The target was a bacterial phosphomevalonate dehydratase small subunit-like domain-containing protein.

Target sequence: MVTRLDVRCVVSGKCSGQVIATTQSISFWGVVDPHTGTICDPRHELFGQSVSGKVLVFPEGKGSSTGSLIMLELVRRGKAPAAIVNVVTEPILATGPIVCKHFYKQEIPVVTIDRDGFAALQTGQTVTVDSDKGWITIEK

Starting binder sequence: SEGLRRRSFRRLSNYVMRYLRKVYGEEAERVAGQVREFAMQLIDIFRRGRDKGEFRRFLRWARRLQ

In silico complex, binder last:
Amino acid sequence: MVTRLDVRCVVSGKCSGQVIATTQSISFWGVVDPHTGTICDPRHELFGQSVSGKVLVFPEGKGSSTGSLIMLELVRRGKAPAAIVNVVTEPILATGPIVCKHFYKQEIPVVTIDRDGFAALQTGQTVTVDSDKGWITIEK
Amino acid sequence: SEGLRRRSFRRLSNYVMRYLRKVYGEEAERVAGQVREFAMQLIDIFRRGRDKGEFRRFLRWARRLQ
């Protein structure tokens, strides 16, 4: 049995990975260490955890031009998340993944999901994100 | 050169904005300034970096964006 969650494509791509999910906002600037891919804000519930290779699920993030530069540095170091999943995906958040796809040839799909789908994604699940098909599938 | 960097900046900014307009429609315009800032900062980061070959590849790539 495969659970499918509908998503809206912001940056196209396909990947599989383990979910790391939080109900707290993530801003790449100030929260994610660009050298290690680790959550370095001690006040964040994911403090100390790595986003590298994960399907990173959070409700919304304060996007910024600087945060998008952090994403590119993560890609250059091989520490970027496999995908980003949000309830609200601010446009500026997508700029890093767009450049990564076309300059580094690394797809980091960015998708928007509704609240029910967001609640269904839990840390430790293995999922496939397929932005072109418009769904996330949860492995059993 | 300044001319190459200026062309690369324009092409990158325009490309990202066209992409965002396809996804967000007119709402993409709210971040046009941030996209320009991102493009300018990215070019500067590559220019100041250790790998000058990467900077040259980035500029060549960016100026060809449609």

All structures and outcomes described here are computational predictions, and none was measured experimentally.

The first trial combined Y24K and E54I, and the variant scored far below its parent, the starting design. In the binder, Y24 of helix 1 had rested against target V10 and P91 and hydrogen-bonded to the T89 backbone, while E54 of helix 3 had formed a salt bridge with target R76 and a hydrogen bond with Y104. The variant could not be placed reliably, but losing either the ring or the carboxylate may have loosened one end of the interface.

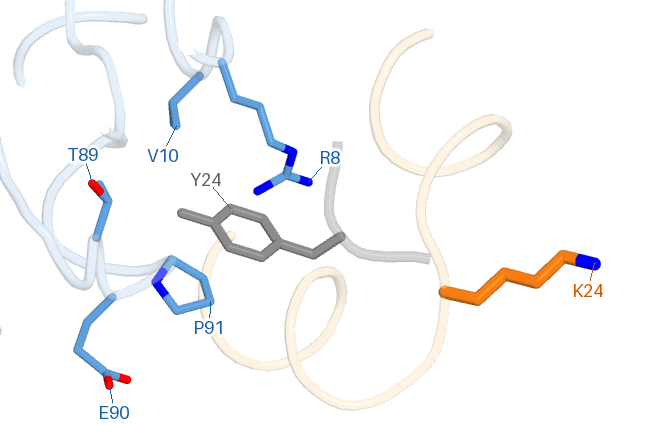
Y24K overlaid on the parent's pose near target V10, T89 and P91, with the old side chain gray, the new one orange and target residues blue. Here and below, any dashes link polar atoms that lie close in one sampled model; the text goes by what most predictions agree on, which may be fewer bonds.

With L20S and Q34V, predicted binding was much weaker. Binder L20, in helix 1, had contacted target P91, and Q34, in helix 2, had lain against target I92. No dependable binding mode emerged. Both replacements were shorter and may have left this nonpolar patch poorly covered.

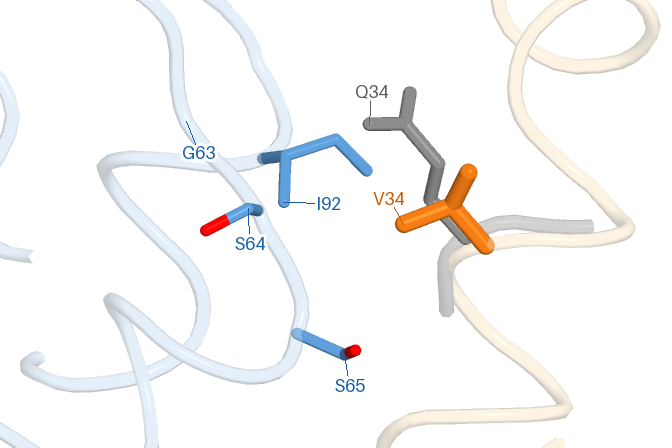
Q34V beside target S64, S65 and I92.

The pair Y24V and V31Y scored about level with the parent and was not kept. Binder V24 still touched target P91 but lost V10 and the hydrogen bond to T89. On helix 2, Y31 retained the valine's contacts with target P91 and I92 and added E90, so a ring gained on one helix may have offset a ring lost from the other.

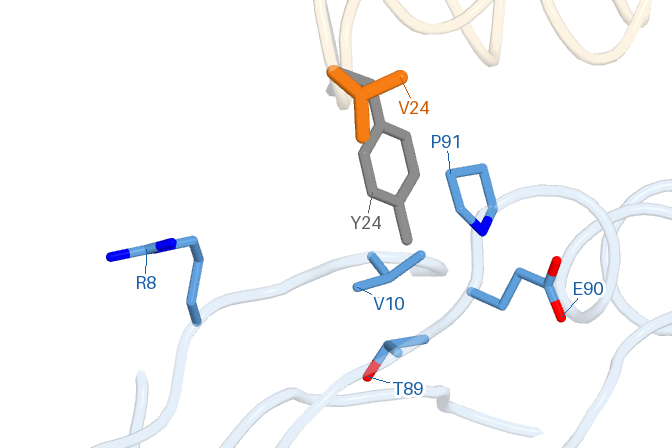
Y24V near target V10, T89 and P91.

A variant carrying Y24M and F38N was expected to be a much weaker binder. Binder F38, in helix 2, had nestled among target S65, S68, L69, L72, T95 and V99. Asparagine hydrogen-bonded to S68 and T95 but gave up both leucines and the valine, probably a poor exchange in so hydrophobic a site. Binder M24 kept only target P91 and may have added to the loss.

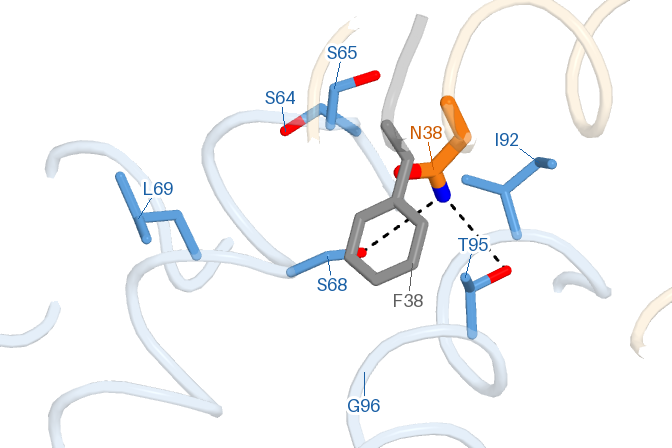
F38N among target S65, S68, L69 and T95.

Mutations V35Y and L42K, both in helix 2, gave a design far inferior by the score. Binder V35 had only grazed target I92 and T95, whereas L42 had sat against target L69 and L72. The modelled complex was too uncertain to interpret, although tyrosine could have crowded the interface and lysine would have brought a charge to a nonpolar surface.

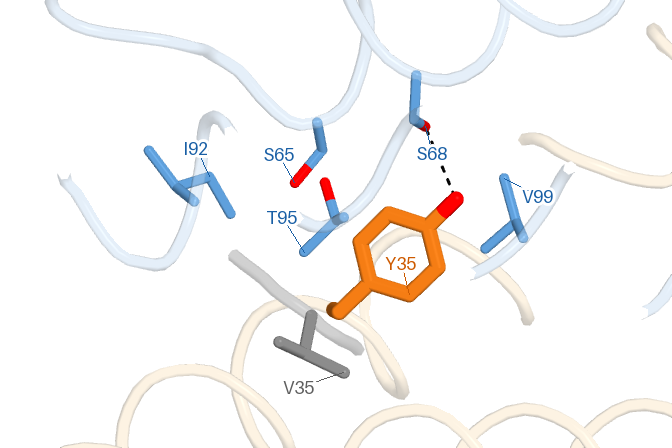
V35Y near target I92, T95 and V99.

The next trial introduced Y15F and W61F; predicted binding was stronger, and this variant became the parent. In helix 1, F15 stayed against target H102 but lost the tyrosine's hydrogen bond to it and the contact with I98. In helix 3, F61 kept target H102 and F103 without tryptophan's contact with V99 or its bond to the H102 backbone. Binder Y19 also gained contact with H102. Plain aromatic packing apparently sufficed here, though neither mutation could be credited alone.

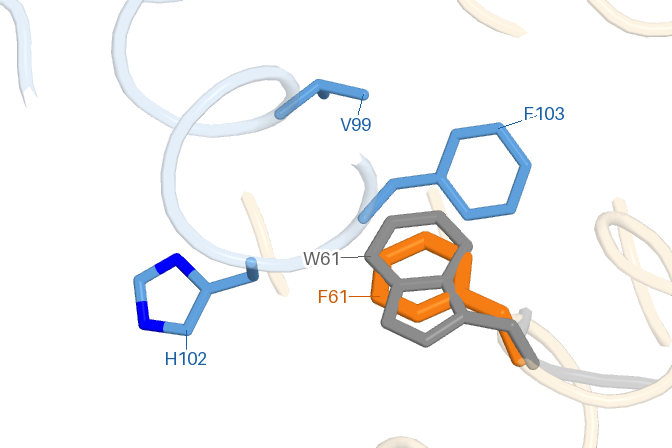
W61F beside target V99, H102 and F103.

Together, F15S and L20W scored far below the new parent. Binder F15 had leaned on target H102, and L20 on target P91 and I98. No trustworthy arrangement was obtained; serine presumably removed useful ring packing, while tryptophan may have been too bulky for the leucine's place.

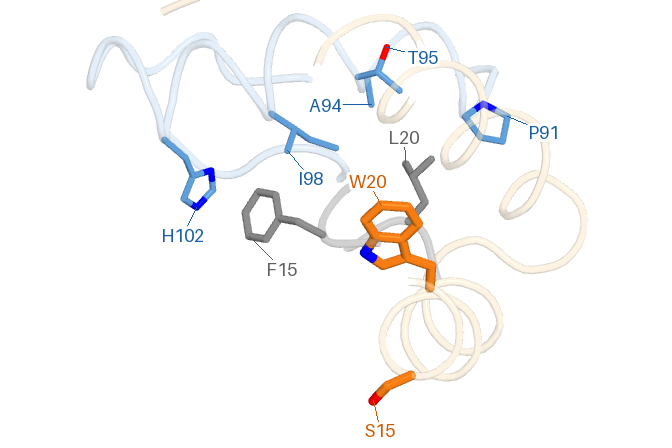
L20W and F15S overlaid on the parent's pose near target P91, I98 and H102.

The V31R and E54R variant was inferior by the score. Binder R31 preserved the contacts with target P91 and I92 and added a salt bridge to E90. At binder position 54, however, the salt bridge to target R76 and hydrogen bond to Y104 gave way to two neighbouring positive charges, a change that plausibly outweighed the new ion pair.

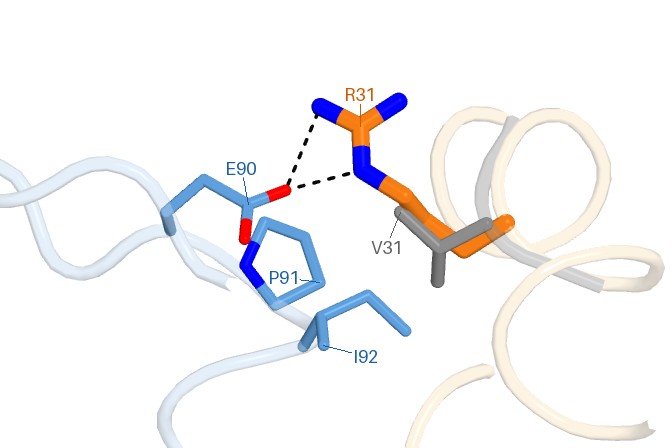
V31R beside target E90, P91 and I92.

When Y24V was paired with Q34L, predicted binding was far weaker. The mutations removed the binder tyrosine that had engaged target V10, T89 and P91 and the glutamine beside target I92, and the variant's placement was unreliable. Since Y24V had been tolerated earlier, either Q34L was harmful or, perhaps, V24 had depended on the accompanying Y31.

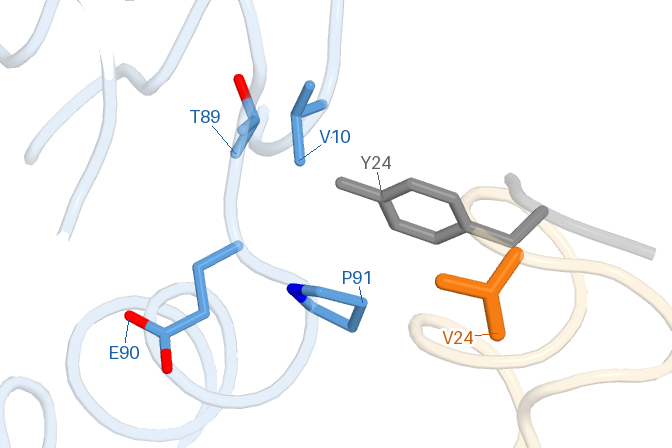
Y24V with target V10, T89, E90 and P91.

Combining Y19W with F58K produced what was expected to be a much weaker binder. In helix 1, W19 kept target I98 and H102, added V11 and K101, and hydrogen-bonded to the V10 backbone. In helix 3, K58 lost the phenylalanine's hold on target F103. Binder F46 also left F103, and E54 parted from target R76 and Y104, suggesting that disruption at this end outweighed the tryptophan's extra contacts.

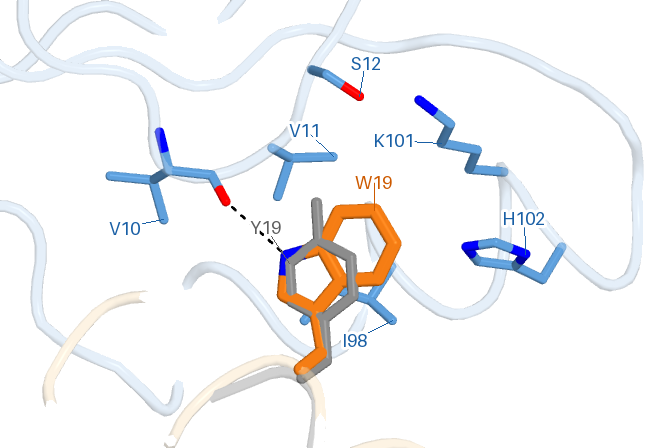
Y19W among target V10, V11, I98, K101 and H102.

The variant with Y19E and R63A scored above the parent and replaced it. Binder E19 remained against target I98 but no longer reached H102, while position 63 in helix 3 made no lasting target contact before or after. The contacts did not explain the gain, though both mutations reduced the binder's net positive charge.

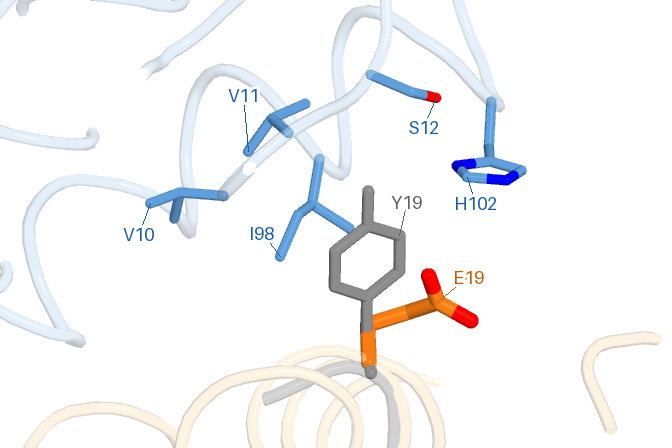
Y19E near target V10, I98 and H102.

Next came F15Y and F58V, which were jointly far inferior by the score. Binder Y15 regained target I98 and the hydrogen bond to H102, and V58 still touched target F103. Elsewhere, the hydrogen bonds from binder Q41 to target S65 and from binder E54 to target Y104 disappeared. The small, branched valine may have supported helix 3 less well, but the restored tyrosine could also have contributed.

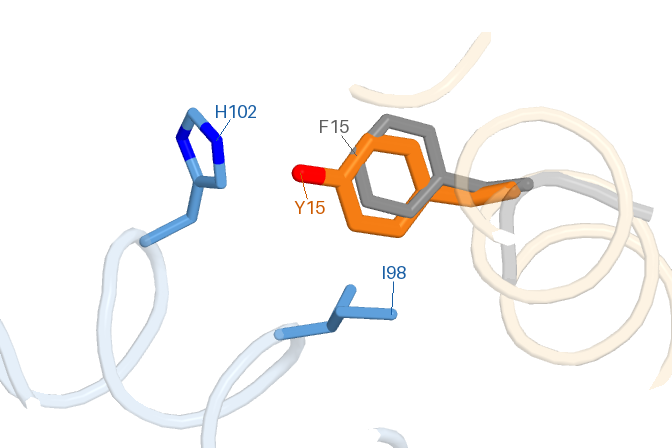
F15Y beside target I98 and H102.

Predicted binding was essentially unchanged by M40E and F46L in helix 2, and the parent was retained. Binder position 40 had no persistent target contact with either side chain. L46 merely brushed target R76, F103 and Y104, where phenylalanine had packed against F103, and binder E37 and Q41 lost their interactions with target S65. These contacts therefore seemed dispensable in this setting.

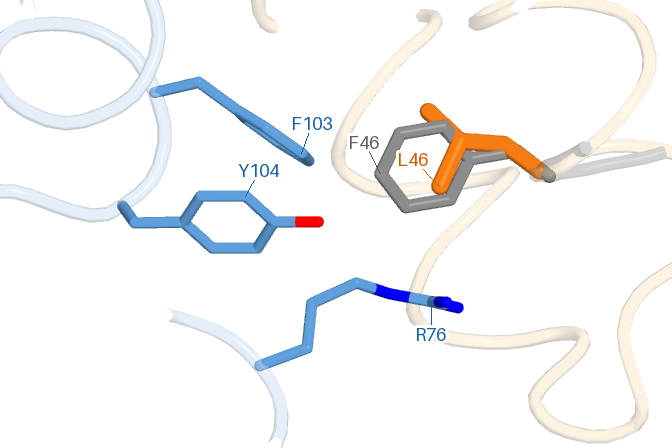
F46L near target R76, F103 and Y104.

A trial of V31F and F61N scored far below the parent. Binder F31 added target E90 to P91 and I92, much as the tolerated tyrosine had. N61 kept target F103 but lost H102, while binder F46 left F103 and E54 lost its bond to target Y104. Replacing the ring at position 61 with a small amide was thus the likelier cause.

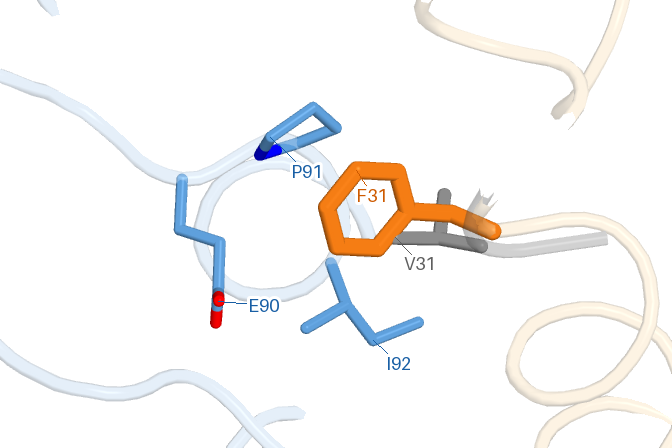
V31F beside target E90, P91 and I92.

The Y24F and V31T variant was comparable to the parent by the score and was set aside. Binder F24 lay against target V10, T89 and P91 without the backbone hydrogen bond, implying that the hydroxyl was not essential. T31, similar in shape to valine, maintained contact with target P91 and I92.

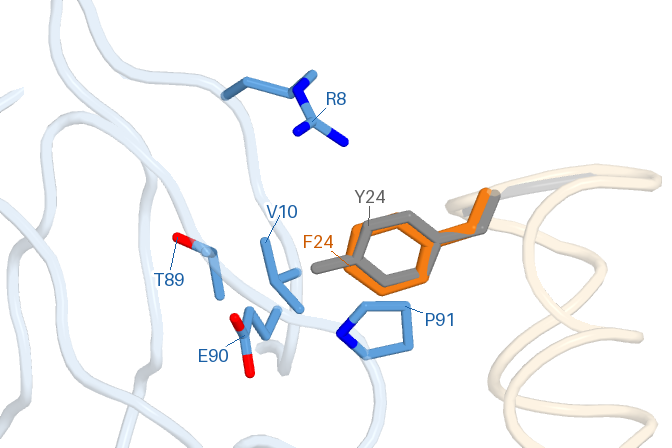
Y24F near target V10, T89 and P91.

Introducing E37L and I45T into helix 2 left predicted binding about the same, and neither was carried forward. Binder L37 still touched target S65 but could not hydrogen-bond to it, and T45 scarcely reached target L69, against which isoleucine had rested. Binder V31 also lost target I92. Both mutated positions appeared fairly permissive.

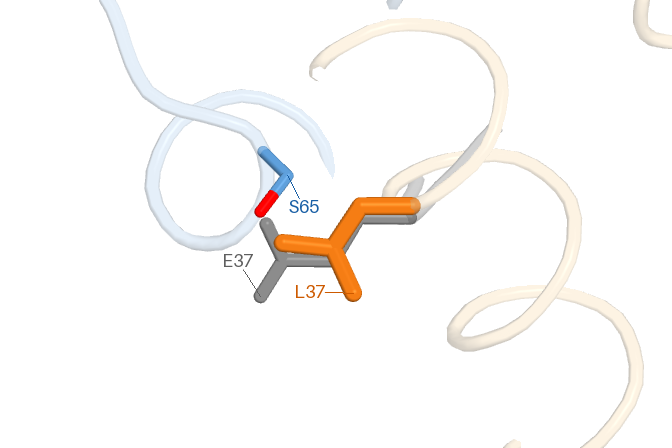
E37L beside target S65.

With F15L and Y24F, the design was expected to be a weaker binder. Binder L15 still contacted target H102, which E19 now also reached, and F24 kept target V10 and P91 without the bond to T89. Because Y24F had been tolerated alongside V31T, leucine was probably a poorer partner for the histidine than a flat aromatic ring.

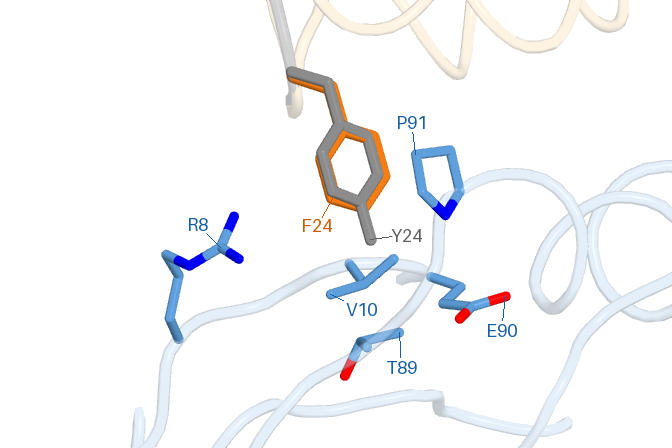
Y24F with target R8, V10, T89 and P91.

The best design overall carried Y15F, Y19E, W61F and R63A, and it scored far above the starting design, with a confidently predicted interface.

Final binder sequence: SEGLRRRSFRRLSNFVMRELRKVYGEEAERVAGQVREFAMQLIDIFRRGRDKGEFRRFLRFAARLQ

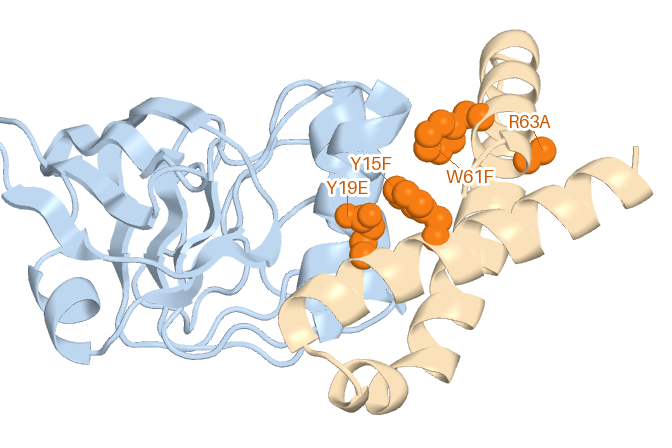
The final complex, with the target pale blue, the binder pale orange and side chains that differ from the start as orange spheres.

Taken together, the predictions favored a largely hydrophobic binding face, although paired mutations made each assignment an inference. At its centre, binder F38 and L42 supplied large nonpolar side chains to target L69 and L72. Phenylalanines at binder positions 15, 58 and 61 suited the rings of target H102 and F103, and an acidic residue at 54 complemented target R76. The target patch formed by V10, P91 and I92 was well served by binder L20 and Q34 with an aromatic ring at 24, or possibly at 31 instead.

Binder positions 31, 37, 40, 45 and 46 accepted some variation, and extra contacts or hydrogen bonds did not reliably strengthen predicted binding. The predictions disfavored small polar residues at 15, 38 and 61, positive charges at 42, 54 and 58, and aliphatic replacements for F15, Q34 or F58.